Designing a nanobody against OriC-binding nucleoid-associated protein

The target is OriC-binding nucleoid-associated protein from Enterobacteriaceae.

Target sequence: MTAQEYLLKFRKINSLESLEKLYDHLNYTLTDDQDIINMYRAADHRRAELVSGGRLFDLGQVPKSVWHYVQ

Starting nanobody, numbered sequentially along the chain: QVQLQESGGGLVEAGGSLRLSCLGSGLFESNYRVGWFRQAPGKEREFVASIFLLSSRTNYADSVKGRFTISRDNAKNTVYLQMSSLKPEDTAVYYCAGLDPSGTNVWGQGTQVTVSS

Predicted structure:
């Protein structure tokens, strides 16, 4: 599954709490390292979107200043 | 461009400890997540641990929870993997990887860890 496909799954979620639950589940169940890498990329991206008031960015286009708010 | 170099591998007896280092020129400026992976002979590479550099959020594979700790030292541009209570099944080549939000991954050359019984 690509990073974009994981991002679309994460975009069905509108809270950091629910995002972290899905992230933890995927981190436990995924075994392929490329899937894990793609999932991590999408999860980090979605965290950035949620701390920006839900603003959507294209994958890889999160402004550097937004990353300062990601916990 | 981020460049990664692992070090700290070696031969250690079961129950022992090692600390692996991942030195990355530009690591904290270009990549927001660093992961450790390992590959034993004849096996596929598997996830070990990761750290999100901006928040220090960590994740571990179940097989290493409670035994391994990932950490960072910003002043040294280094991510560490502290391994303790080592078992023969931890024997592998360990790789660090920089996971860039833009989709570019950077891998180190690997460091051998051998745990003798």
């Amino acid at each position: 599954m690509t990073a974009q496909e994981y991002l679309l799954k994460f975009r069905k979620i509108n809270s950091l709490e629910s995002l972290e639950k899905l992230y933890d589940h995927l981190n436990y169940t995924l075994t392929d390292d490329q899937d894990i890498i793609n999932m991590y990329r999408a999860a980090d991206h979605r965290r950035a979107e949620l701390v920006s008031g839900g603003r959507l960015f294209d994958l890889g286009q999160v402004p550097k200043s937004v990353w300062h708010y990601v916990q | 461009q981020v460049q990664l170099q692992e070090s700290g591998g070696g031969l250690v007896e079961a129950g022992g400890s090692l600390r692996l280092s991942c030195l990355g020129s530009g690591l904290f400026e270009s990549n927001y997540r660093v992961g450790w992976f390992r590959q034993a002979p004849g096996k596929e590479r598997e996830f070990v641990a990761s750290i999100f550099l901006l928040s220090s959020r960590t994740n571990y594979a179940d097989s290493v929870k409670g035994r391994f700790t990932i950490s960072r030292d910003n002043a040294k541009n280094t991510v560490y993997l502290q391994m303790s209570s080592l078992k023969p099944e931890d024997t592998a080549v360990y790789y660090c990887a920089g996971l860039d939000p833009s989709g570019t991954n950077v891998w180190g050359q690997g460091t051998q860890v051998t745990v003798s019984s």

All structures and mutation effects here come from computed predictions of the interface, and none has been measured.

1. Q: What does L54D/P101Q/G103D do to the starting nanobody? A: The variant is predicted to bind worse, so the starting design remains the reference, the best design so far. In the binder, L54 in the CDR2 loop and P101 in CDR3 both rest against target W67, while G103 grazes target R41. The variant has no reliable pose. Polar replacements may suit the broad tryptophan ring less well than leucine and proline do, but the effects of the three mutations cannot be separated.

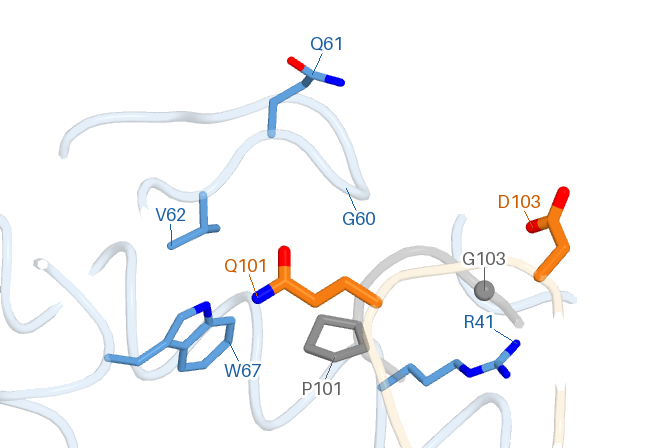
P101Q and G103D near target R41, G60 and W67, with old side chains in gray, new ones in orange and target residues in blue. In every panel, a dashed line is a polar contact in that particular model; the text goes by what most predictions agree on, which may be fewer bonds.

2. Q: How does T104A, in CDR3, fare? A: It ranks about the same and is not kept. Threonine and alanine both make only glancing contact with target R41, which suggests that the threonine hydroxyl contributes little. A close approach between two negative residues, binder E44 and target D32, also disappears without evident benefit.

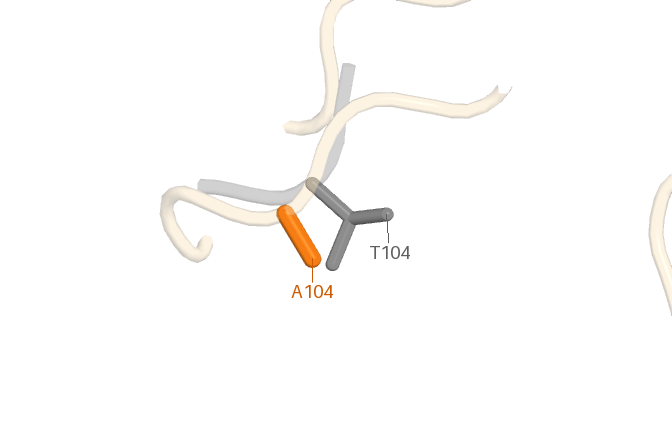
T104A, with no target residue near enough to draw.

3. Q: What happens with D100N, also in CDR3? A: The variant is predicted to bind better and becomes the reference. Binder D100 forms a backbone hydrogen bond to target R41, whereas N100 only brushes that residue, so the contacts do not explain the gain. Asparagine keeps roughly the shape of aspartate without its charge, which might change how the loop settles.

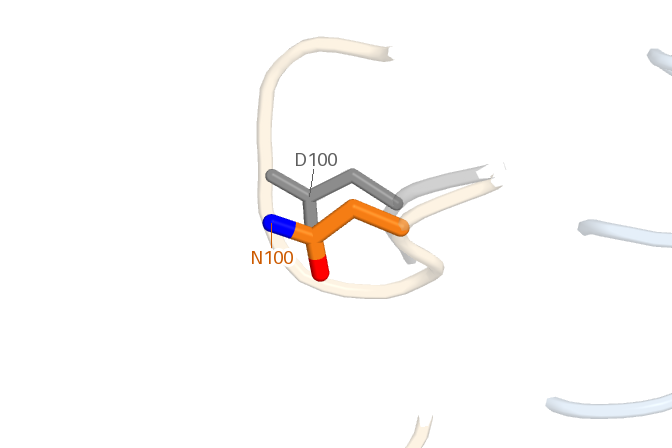
D100N, shown without target residues because none lies close enough.

4. Q: What is the effect of N105E? A: It ranks far lower than the new reference. Binder N105, late in CDR3, lightly touches target I37, and the glutamate variant cannot be placed with confidence. So slight an original contact does not account for the drop. The longer, charged side chain is evidently unfavorable as a lone change to this sequence.

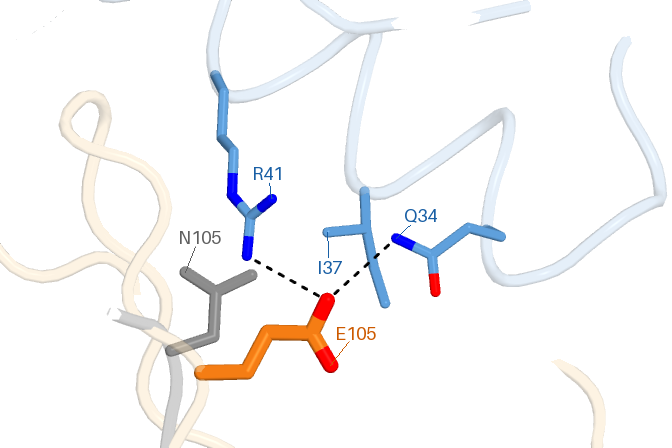
N105E beside target Q34, I37 and R41.

5. Q: How does N31S/S102G compare? A: Predicted binding is worse, and the reference stays. Binder N31 in CDR1 lies against target W67, and binder S102 in CDR3 skims target R41, G60, V62 and W67. Both mutations shrink a side chain near the tryptophan, and glycine also frees the backbone. With no dependable pose for the variant, this pair alone cannot show which change matters.

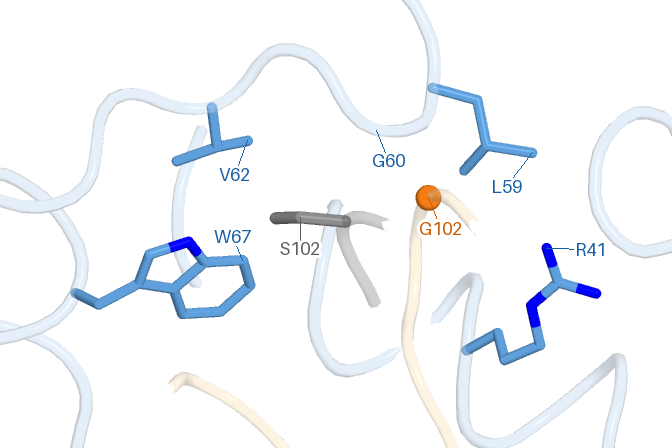
S102G with target R41, L59, G60, V62 and W67.

6. Q: And L54A/S102G? A: This pair is predicted to bind far worse and is dropped. Alanine removes most of the leucine side chain that meets target W67, while glycine removes the serine side chain at the edge of the same patch. Reduced nonpolar cover for W67 is a plausible cause, though the new pose is uncertain and L54A is not tested alone.

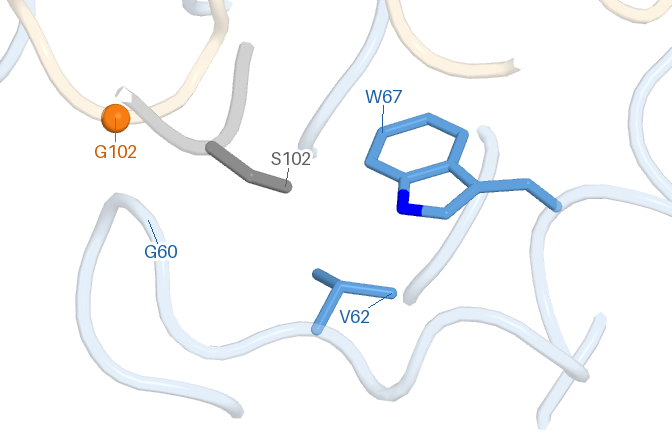
S102G near target G60, V62 and W67.

7. Q: What does N31S do by itself? A: The ranking is essentially unchanged, and the reference keeps N31. Serine sits against target W67 just as asparagine does, so either small polar residue appears to serve. The loss in variant 5 therefore seems to come from S102G in that sequence, or from the pairing.

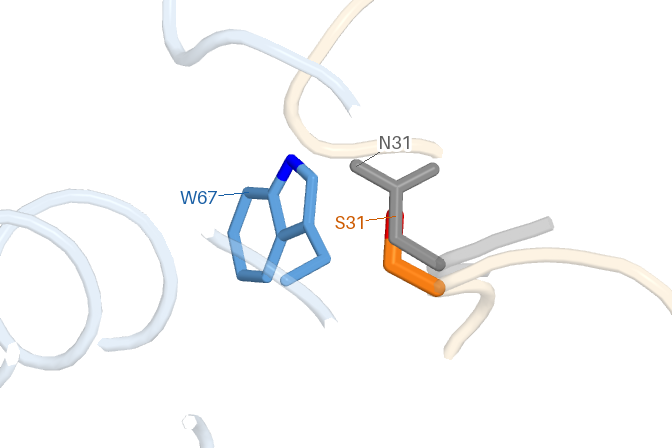
N31S next to target W67.

8. Q: What comes of P101A/N105Q? A: The variant ranks far lower and is set aside. In the reference, binder P101 contacts target W67 and makes a backbone hydrogen bond to target R41, while binder N105 just reaches target I37. No trustworthy pose emerges after the mutations. Alanine lacks the ring that lets proline restrain a loop, which may matter here, but the longer glutamine could also contribute.

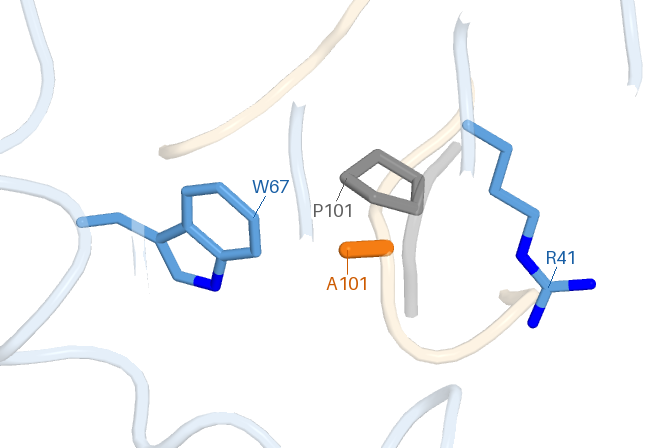
P101A with target R41 and W67.

9. Q: Where does L99F/S102G/N105E rank? A: Far lower than the reference, which is retained. Binder L99 leans on target I37, whereas binder S102 and N105 have only marginal contacts. The variant changes bulk, flexibility and charge in CDR3 all at once, and its placement is too uncertain for contacts to explain the result.

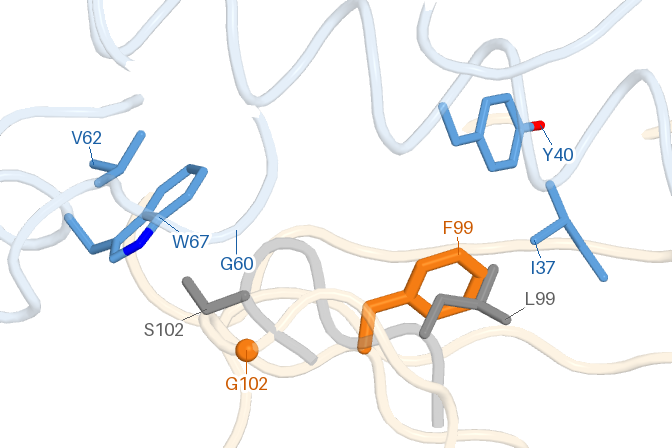
L99F and S102G with target I37, Y40, G60, V62 and W67.

10. Q: What follows from R33Y/S102D? A: Modelled binding is far worse, so neither mutation is kept. Binder R33 in CDR1 forms a salt bridge with target D44, hydrogen bonds to target Y23 and lies against target Y40, although it is also near the positive target R47. Tyrosine cannot supply that salt bridge, a likely cost. The variant has no reliable pose, however, and the new charge at binder position 102 may share the responsibility.

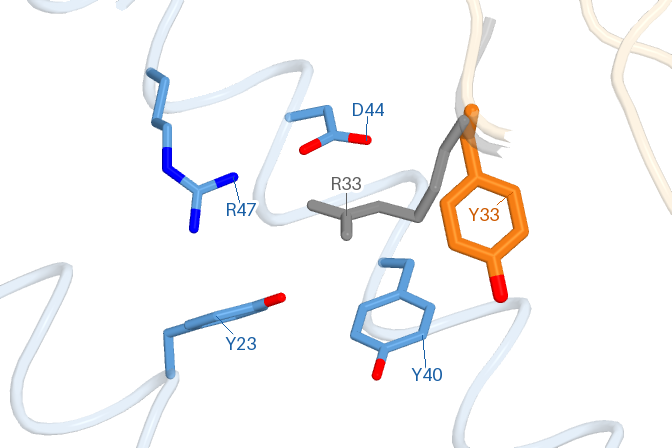
R33Y, with the variant laid onto the earlier design's pose, among target Y23, Y40, D44 and R47.

11. Q: How about R33K/L54Q? A: It too ranks far lower, with no convincing pose, and is discarded. Lysine keeps the positive charge that complements target D44 but lacks arginine's flat, hydrogen-bonding guanidinium group. Glutamine puts a polar amide where leucine meets target W67. Either change could be costly, and preserving the charge at binder position 33 is not enough to protect this pair.

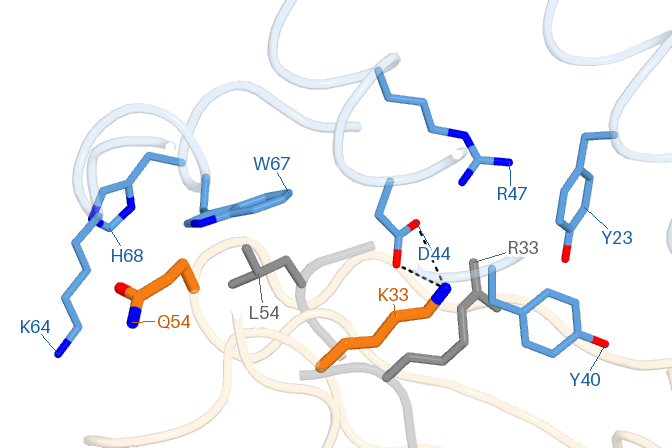
R33K and L54Q with target residues including Y23, Y40, D44, R47 and W67.

12. Q: What does N100D/S102G/G103L do? A: It is predicted to bind worse, leaving the reference in place. Binder D100 regains its backbone hydrogen bond to target R41, and binder N105 also bonds to that arginine, but binder P101 loses its own bond to it. Binder G102 only grazes target G60, and the bulkier L103 makes just faint contact with target R41 and L59. Undoing the favorable D100N may explain some of the decline, though it is not isolated here.

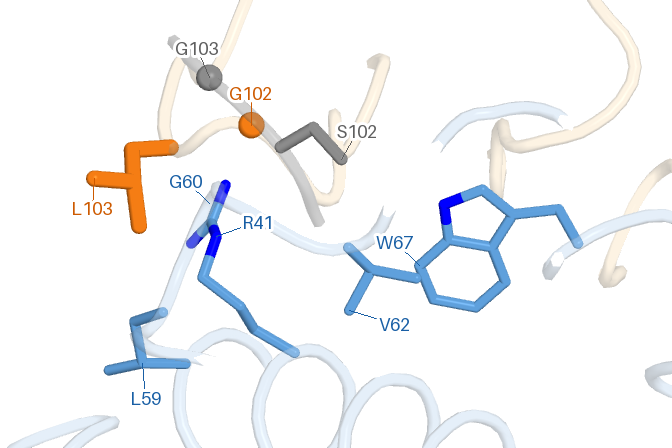
S102G and G103L near target R41, L59, G60, V62 and W67.

13. Q: How does P101T fare alone? A: The variant ranks lower, so proline stays. Threonine gives up both the contact with target W67 and the backbone hydrogen bond to target R41, and merely brushes target G60. Elsewhere, binder N31 loses its contact with target W67, and binder N59 its contact with target N27. These wider losses suggest that the proline helps seat the nanobody as well as touching the tryptophan.

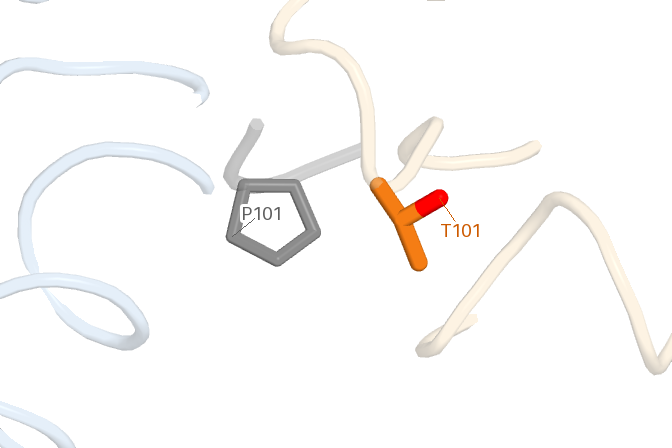
P101T, with the old binder laid onto the new pose and no target residue close enough to draw.

14. Q: What is the result of S50N, in CDR2? A: It is predicted to bind far worse and is not adopted. Binder S50 makes only light contact with target Y40, and the variant's pose is unresolved. One possible reading is that there is little room beside the tyrosine for a larger amide. A light contact does not necessarily mark a position that is free to change.

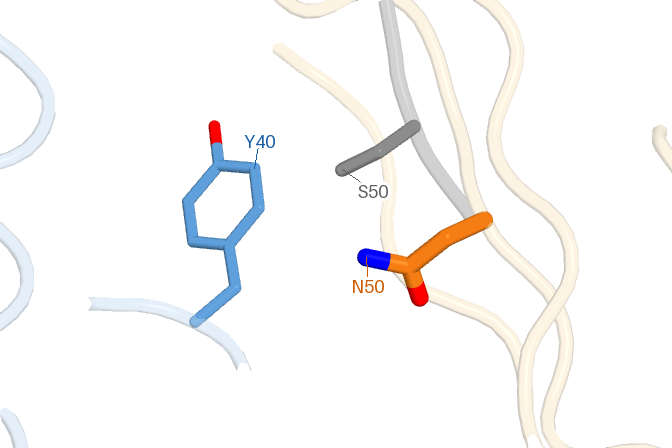
S50N beside target Y40.

15. Q: How does R57Y/P101V compare? A: It ranks far lower, and the reference holds. Binder R57 in CDR2 makes a salt bridge with target E20, hydrogen bonds to the backbone of target Q71 and lies along target R47 despite their like charges. Tyrosine removes the charge, while valine replaces the proline that meets target W67. Both are plausible costs, but the variant gives no firm pose and does not separate them.

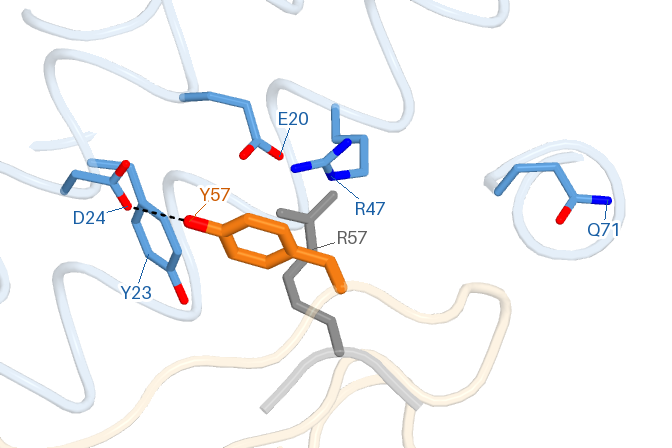
R57Y among target E20, Y23, D24, R47 and Q71.

16. Q: What happens with S30D/L99F/N105E? A: The variant is predicted to bind better, and all three mutations enter the reference. Binder F99 keeps leucine's contact with target I37 and also reaches target Y40, as suits a larger aromatic ring. Binder E105 trades a faint touch on target I37 for a hydrogen bond to target Q34 and a salt bridge with target R41. Backbone hydrogen bonding to that arginine shifts from binder P101 to N100 and G103, and binder S102 settles against target G60. Binder position 30 in CDR1 has no steady target contact before or after. Since N105E ranks far lower alone and in variant 9, these new contacts seem to depend on the surrounding sequence, and no single mutation can take the credit.

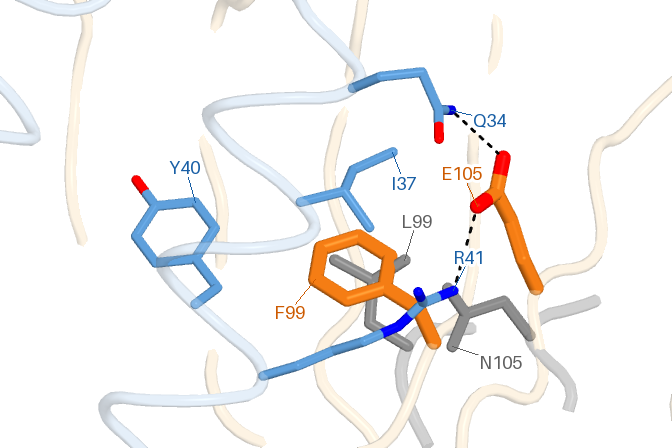
L99F and N105E with target Q34, I37, Y40 and R41.

17. Q: What is the effect of E29D/S102G? A: It ranks higher and becomes the reference. Binder E29 in CDR1 has no steady target contact, while D29 just reaches the oppositely charged target K64. Binder G102 touches target G60 more lightly than serine does. These small changes do not clearly explain the gain. Every earlier variant containing S102G ranks lower than its reference, so its effect may depend on the accompanying mutations.

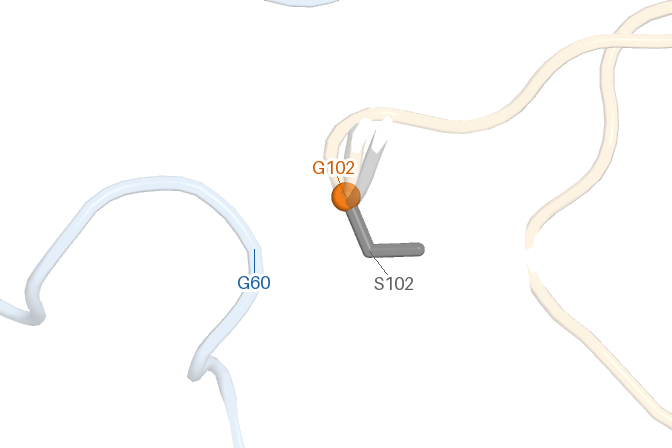
S102G beside target G60.

The best design overall carries E29D/S30D/L99F/D100N/S102G/N105E. It ranks far higher than the starting nanobody, and its interface is predicted with moderate confidence.

Final sequence: QVQLQESGGGLVEAGGSLRLSCLGSGLFDDNYRVGWFRQAPGKEREFVASIFLLSSRTNYADSVKGRFTISRDNAKNTVYLQMSSLKPEDTAVYYCAGFNPGGTEVWGQGTQVTVSS

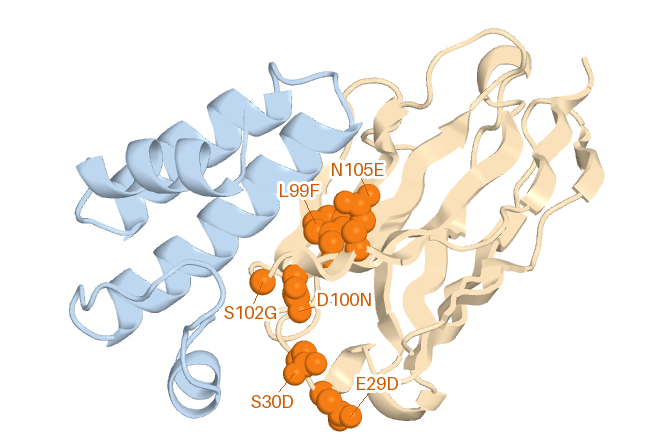
The whole final complex, with the target in pale blue, the binder in pale orange and side chains that differ from the start as orange spheres.

The predictions favor a binder that covers the target's exposed nonpolar side chains. Around target W67, that means leucine at binder position 54, proline at 101, the aromatic F52 and a small polar residue at 31. Target I36, I37 and Y40 form another patch, met by the binder's framework rings F37, F47 and W107 and by F99 in CDR3, with a small serine at position 50.

The favored design also matches charges. Binder R33, R45 and R57 pair with target D44, D33 and E20, respectively. Target R41 takes a salt bridge from binder E105 and backbone hydrogen bonds from binder N100, G103 and T104. Neutral asparagine is preferred to aspartate at position 100, while F99 and E105 appear in higher-ranking designs only together and alongside D30. The roles of F52 and the framework residues rest on modelled contacts alone, since none of them is mutated.

The predictions argue against replacing binder P101, enlarging S50 to asparagine or introducing N105E alone. They also disfavor every variant that changes binder R33, L54 or R57, although those mutations always come with others. Changes at binder positions 99, 102 and 105 are best judged in combination, because the same residues occur in both a far lower-ranking variant and the highest-ranking design.